The surface this nanobody covers is mostly helical, with a patch of tyrosine, phenylalanine and leucine side chains bordered by histidines and charged residues. It belongs to a putative mitochondrial hinge protein from Metakinetoplastina.

Target sequence: MADEEPRDIKLDLEKDCLANNCQHKVLAYSACLERIKDIPSEKEPHCYHQYFDIVHCVDVCVDPKLWPTLV

Starting nanobody: QVQLVESGGGLVQPGGSLRLSCAASGFTISNDLMIWVRQAPGKGPEWIAYIVGSRTSYRDDSTKGRFTISRDNAKNTLYLQMTSLKPEDTALYYCARRKFPQFLGEYRGPGTQVTVSS

This is the structural model for those sequences.
Amino acid sequence: MADEEPRDIKLDLEKDCLANNCQHKVLAYSACLERIKDIPSEKEPHCYHQYFDIVHCVDVCVDPKLWPTLV
Amino acid sequence: QVQLVESGGGLVQPGGSLRLSCAASGFTISNDLMIWVRQAPGKGPEWIAYIVGSRTSYRDDSTKGRFTISRDNAKNTLYLQMTSLKPEDTALYYCARRKFPQFLGEYRGPGTQVTVSS
């Protein structure tokens, strides 16, 4: 038999990178969400910078790991 | 089906200008967070600019005076206007869509090559 694993290799690497390399960025995002929790919506508070810090951290971590898995 | 197709890259001399386009289909770009990313050979990906709603932002000062992100909702197309190009800007440029606030899962195009060389 062969294992039938519908794996998304990139997604697997993203999960690993988020869990093992980028949690400090997730904490910063969560802290931002708490800071803006009571700010009136008409001031349009947001945490996009912290969100992109997570995305960037994950992308940088994944890139060198993904390239060797592509032929 | 979601599709992003970049165009407008090419060979340009230092000091030149290029306008990159990212044509989207299968979704409405004004509803999502859109981002330009570049990756030079042997380097990690570097996001450049994003647009979400009416907000635009640029990653660092080295590009904010030279690059401008914009969107044409009627054409469902994202743009990156680049001016005063330098050899250091040589990279594969691609656009990506993010489903905020999800951290994982990215839809991106194949990219368009920009080469700045004399």

All structures and effects on binding here are a prediction model's educated guesses, and none is measured. Residues are numbered sequentially along each chain, without an antibody numbering scheme. Each design makes one or two swaps in the parent sequence, meaning the best binder so far, and only improvements are carried forward.

## Design 1: R98->K

Relative to the parent sequence, R98->K is predicted to disfavor complex formation. In CDR3, R98 lies against target V55 and forms a salt bridge with target D59. Lysine keeps the charge but yields no reliable pose, perhaps because its shorter reach matters in this background.

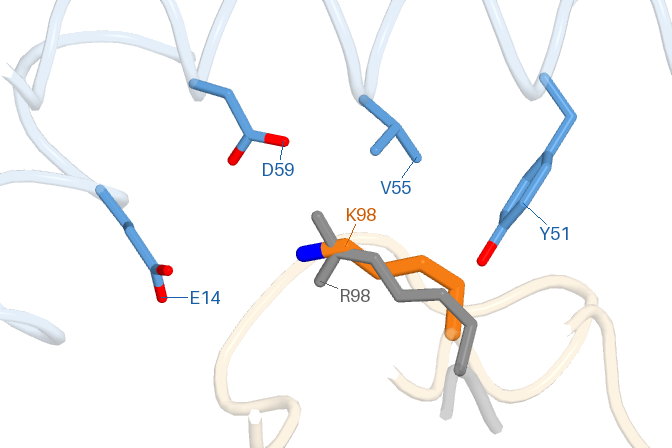
R98->K, with the old side chain gray, the new one orange, and target E14, Y51, V55 and D59 blue. Throughout, dashed lines are the polar contacts of just the one model drawn; the description keeps to bonds found in a majority of the models.

## Design 2: V52->W + F103->W

V52->W + F103->W produces looser predicted binding than the parent sequence. V52 in CDR2 touches target Y48, while F103 in CDR3 nestles among target L18, V26, Y29, Y51 and I54. The variant cannot be placed with confidence, and either tryptophan could be too bulky.

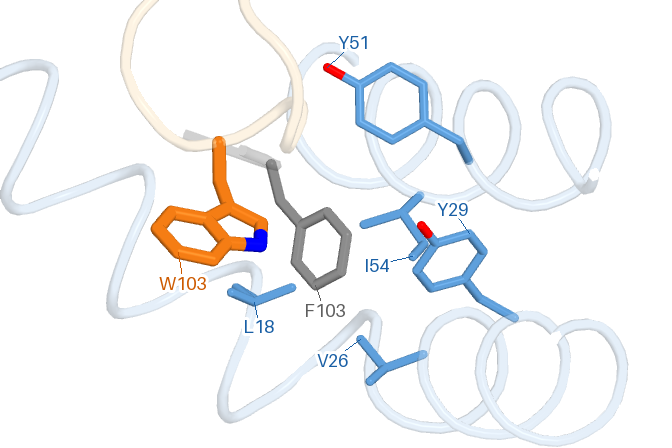
F103->W overlaid on the earlier pose, among target L18, V26, Y29, Y51 and I54.

## Design 3: R98->F

R98->F is computed to be unfavorable for binding. Phenylalanine could in principle cover target V55, but it cannot form a salt bridge with target D59. The pose becomes uncertain, suggesting that hydrophobic contact alone is insufficient here.

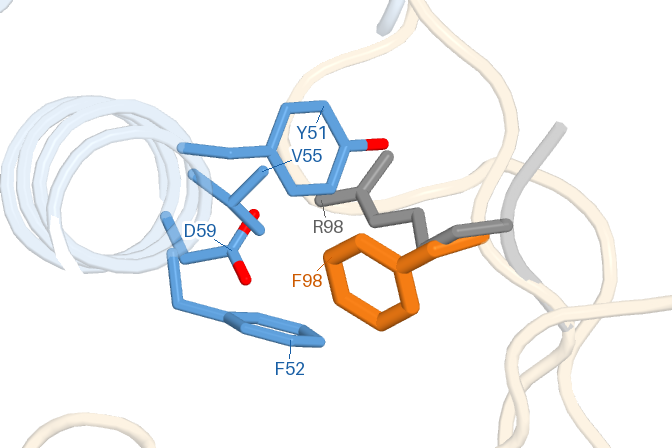
R98->F overlaid on the earlier pose, near target Y51, F52, V55 and D59.

## Design 4: L33->I

With L33->I, the binder is expected to grip about as tightly as the parent sequence. This CDR1 residue loses target Y48 but still meets target Y51 and F52, so either hydrophobic isomer seems adequate against these rings. L33 stays.

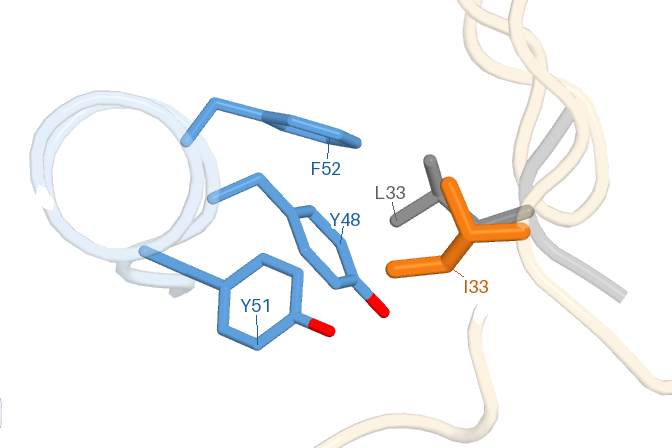
L33->I beside target Y48, Y51 and F52.

## Design 5: S57->D

Next comes S57->D, which is modelled to bind more strongly than the parent sequence. In CDR2, serine has no consistent target partner, whereas aspartate just grazes target H49. A carboxylate can suit a histidine neighbor, though so light a contact hardly explains the gain. D57 is carried forward.

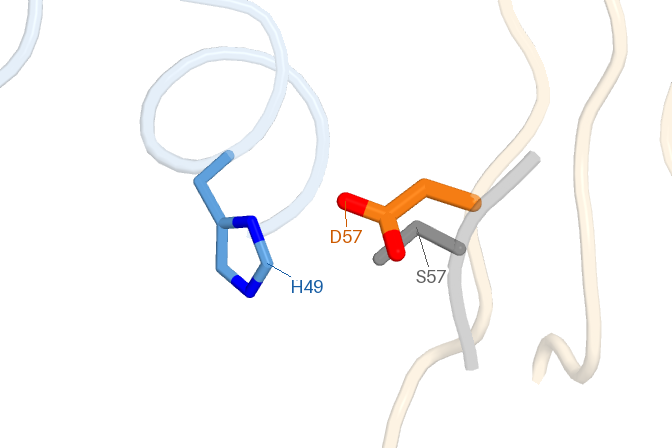
S57->D beside target H49.

## Design 6: F100->A

Compared with the parent sequence, F100->A is predicted to disfavor the complex. The CDR3 phenylalanine rests against target Y48 and Y51, while alanine reaches only Y51. The ring probably supplies coverage that a methyl group cannot.

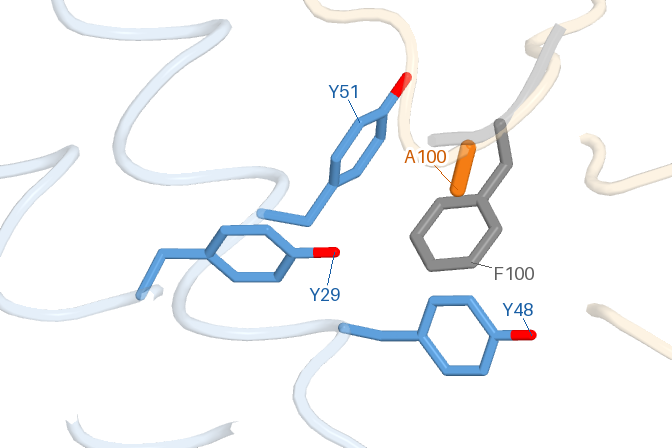
F100->A near target Y29, Y48 and Y51.

## Design 7: L33->N + F103->L

L33->N + F103->L gives looser computed binding than the parent sequence, with no dependable pose. Asparagine brings a polar amide to a position facing target Y48, Y51 and F52, and leucine offers less bulk to the hydrophobic pocket around target Y29. Either could be responsible.

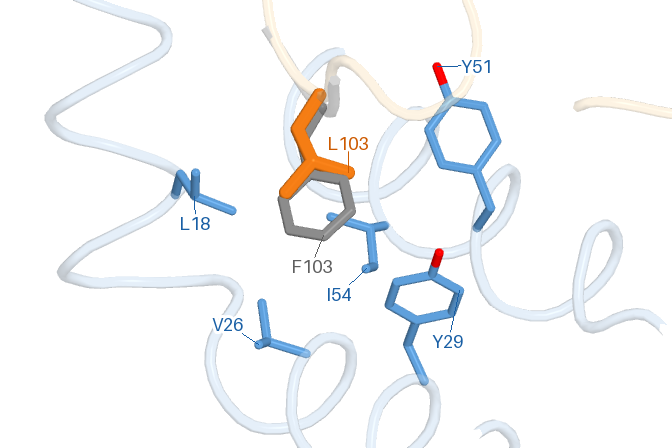
F103->L among target L18, V26, Y29, Y51 and I54.

## Design 8: Y50->F + Q102->Y

Y50->F + Q102->Y is predicted to be strongly unfavorable for binding. In the parent sequence, Y50 in CDR2 leans on target Y48 and F52, and Q102 in CDR3 makes a backbone hydrogen bond to target Y51. One swap removes a hydroxyl and the other adds a ring, but without a trustworthy pose the cause stays unclear.

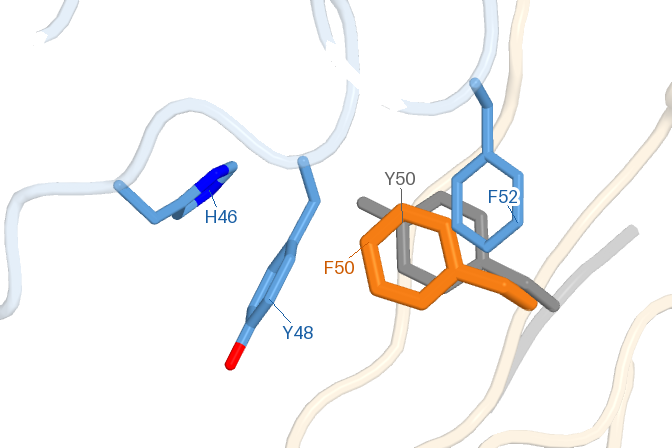
Y50->F near target H46, Y48 and F52.

## Design 9: R98->K

Once R98->K is made in the parent sequence carrying D57, the expected grip is about the same. Lysine keeps the contact with target V55 but loses the bridge to target D59, while binder L104 picks up target V58. Lysine's cost apparently depends on background, though the contacts do not show why. R98 stays.

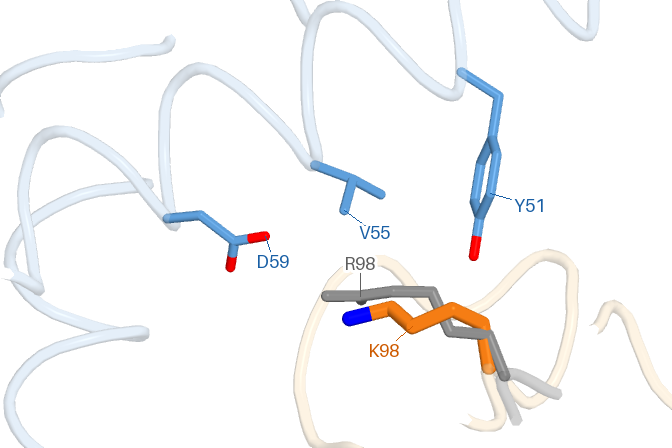
R98->K beside target Y51, V55 and D59.

## Design 10: V52->L

The binder with V52->L is modelled to bind more strongly than the parent sequence. The contacts do not explain this: the longer leucine only brushes target Y48, which valine sat against, and binder L33 loses that ring. L52 is carried forward.

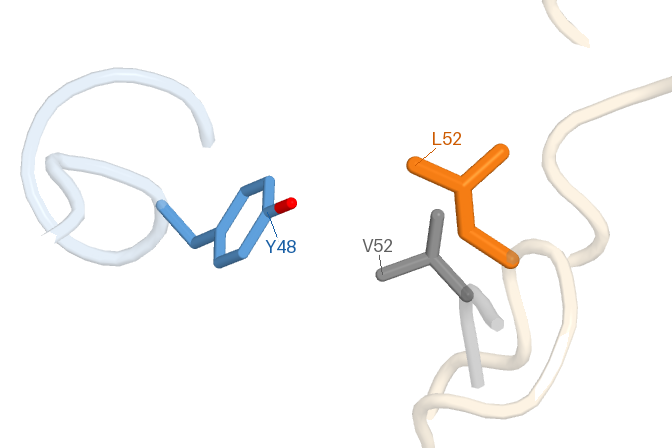
V52->L beside target Y48.

## Design 11: R55->V + L104->V

Relative to the parent sequence, R55->V + L104->V is predicted to favor complex formation. In CDR2, valine gives up arginine's hydrogen bond to target H46 but still lies against target H46 and Y48. In CDR3, V104 keeps target E14, K15 and L18 and adds L11.

Elsewhere, binder L52 settles against target Y48 and Y51, and binder L33 reaches target V55. Framework residues Q39 and P45 lose target D63 and D59, respectively. Smaller side chains may let the loops sit closer, though neither swap can be credited alone. Both are carried forward.

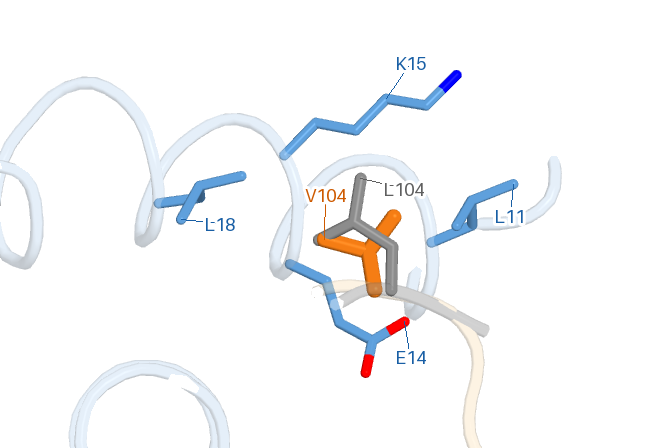
L104->V against target L11, E14, K15 and L18.

## Design 12: V55->N + V104->F

V55->N + V104->F in the binder produces much looser predicted binding. N55 hydrogen bonds to target H46 and F104 keeps valine's partners, but the pose shifts. Framework contacts return, while binder L33 loses target V55, binder L52 loses target Y51, and binder R98 loses a salt bridge it had formed with target E14. The added bulk or polarity may unseat the loops.

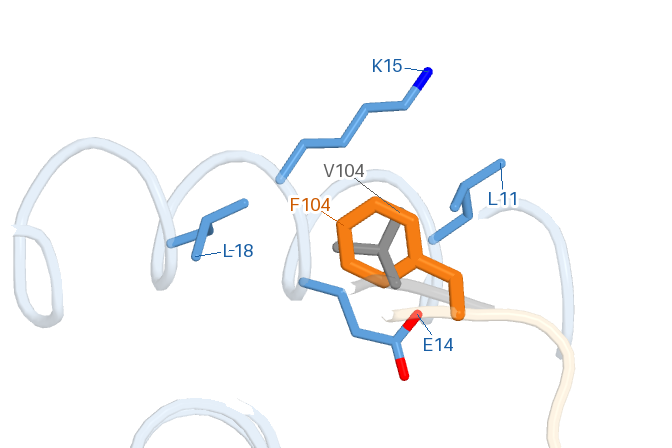
V104->F against target L11, E14, K15 and L18.

## Design 13: K99->W

K99->W is computed to be highly unfavorable for binding. This CDR3 lysine only skims target Y51, so lost contact hardly explains why no reliable pose emerges. Tryptophan might crowd the interface or reshape the loop.

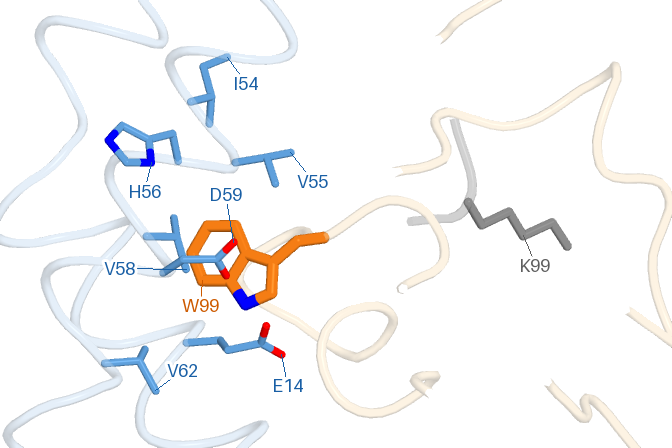
K99->W overlaid on the earlier pose, near target E14, I54, V55, H56, V58, D59 and V62.

## Design 14: L52->I

After L52->I, the binder is expected to hold the target about as tightly as the parent sequence does. Both isomers contact target Y48 and Y51, and binder E106 gains a backbone hydrogen bond to target E14 without evident benefit. L52 stays.

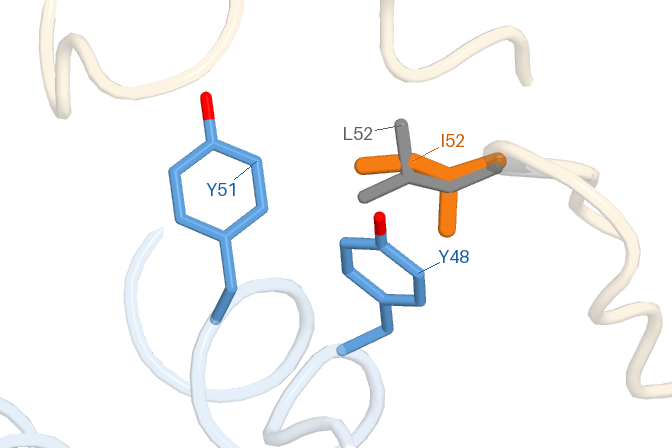
L52->I beside target Y48 and Y51.

## Design 15: D57->Y + Q102->F

Next is D57->Y + Q102->F, modelled to bind far more weakly than the parent sequence. Tyrosine preserves aspartate's contact with target H49 but not its charge. F102 loses the backbone hydrogen bond to target Y51 and finds no lasting partner, hinting at a loop rearrangement. The two effects cannot be separated.

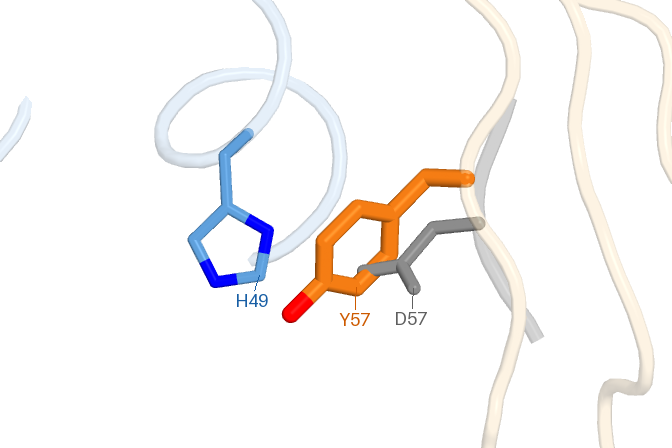
D57->Y beside target H49.

## Design 16: Y50->E + R98->M

Against the parent sequence, Y50->E + R98->M is predicted to disfavor the complex heavily, and the pose is unresolved. Binder Y50 by now hydrogen bonds to target H49 and rests on target F52, while binder R98 bridges target E14 and D59. Losing either the ring or the positive charge could be costly.

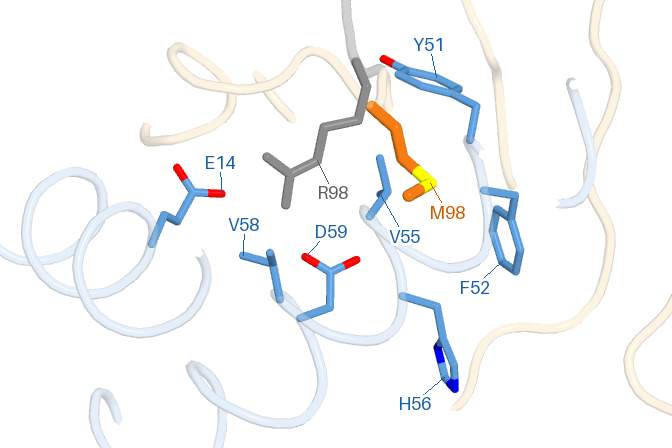
R98->M overlaid on the earlier pose, near target residues including E14, V55 and D59.

## Design 17: L33->D + L52->F

L33->D + L52->F yields much looser computed binding, with no convincing placement. Together the two leucines cover target Y48, Y51, F52 and V55. Aspartate would bury a charge in that hydrophobic patch, and phenylalanine may crowd it.

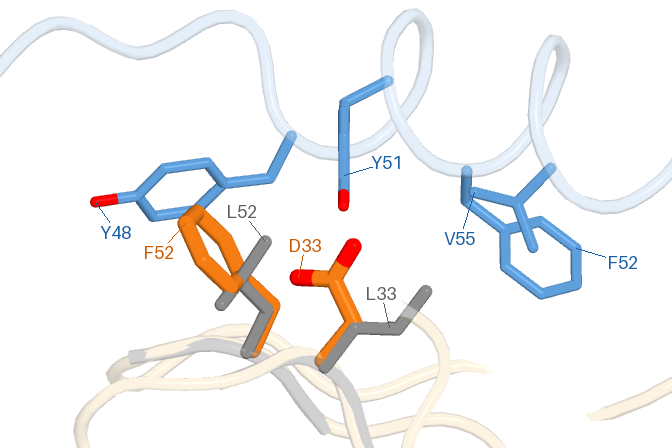
L33->D + L52->F overlaid on the earlier pose, near target Y48, Y51, F52 and V55.

## Design 18: Y50->F

Y50->F alone is predicted to be unfavorable for binding. The ring meets target Y48 and F52, but its hydrogen bond to target H49 is gone. Binder D57 bonds to that histidine instead and framework contacts return, yet binder L33, L52 and V55 lose target V55, Y51 and H46, respectively. The hydroxyl probably helps position the binder.

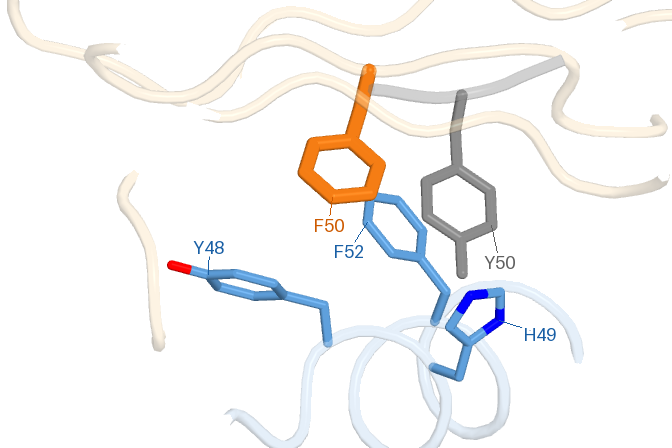
Y50->F beside target Y48, H49 and F52.

## Design 19: G105->L

Once G105->L is made, the binder is expected to grip far more loosely than the parent sequence. This CDR3 glycine makes a backbone hydrogen bond to target E14, and leucine leaves the pose in doubt. Such a close approach may depend on glycine's small size or flexibility.

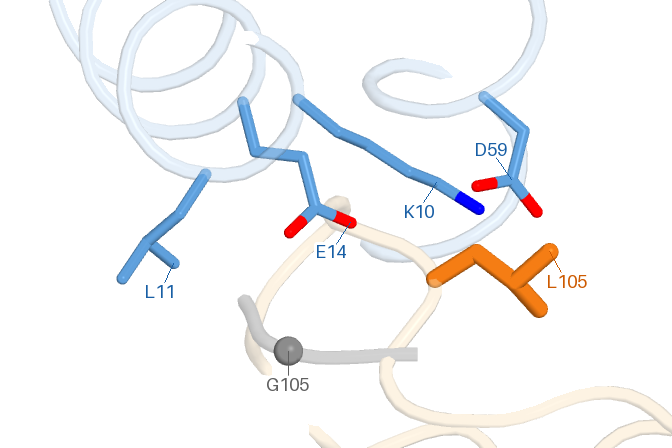
G105->L overlaid on the earlier pose, near target K10, L11, E14 and D59.

## What the target wants

Design 11 is the overall best, carrying V52->L + R55->V + S57->D + L104->V. Its interface is confidently modelled, and its predicted binding is far better than the starting nanobody's.

Final sequence: QVQLVESGGGLVQPGGSLRLSCAASGFTISNDLMIWVRQAPGKGPEWIAYILGSVTDYRDDSTKGRFTISRDNAKNTLYLQMTSLKPEDTALYYCARRKFPQFVGEYRGPGTQVTVSS

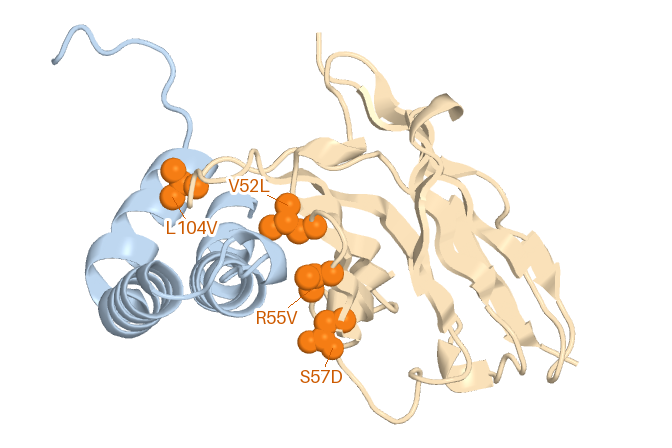
The final complex, with the target pale blue, the binder pale orange, and side chains that differ from the start as orange spheres.

The predictions favor a binder that covers target Y48, Y51 and F52 with medium aliphatic side chains at binder positions 33 and 52 and a ring at 100. Beside target H49, they prefer binder Y50, hydroxyl included, and D57. Compact valines at binder positions 55 and 104 are favored as a pair.

In CDR3, the best model has F103 filling the hydrophobic pocket, R98 bridging target E14 and D59, and Q102 and G105 supplying backbone hydrogen bonds. Lysine at 98 is at best neutral.

The predictions argue against removing the binder's charge at 98, trimming F100, or adding bulk at 99 or 105. Polar residues at 33, aromatics at 52, 102 or 104, and replacements for F103 also look risky, although that evidence comes only from paired swaps.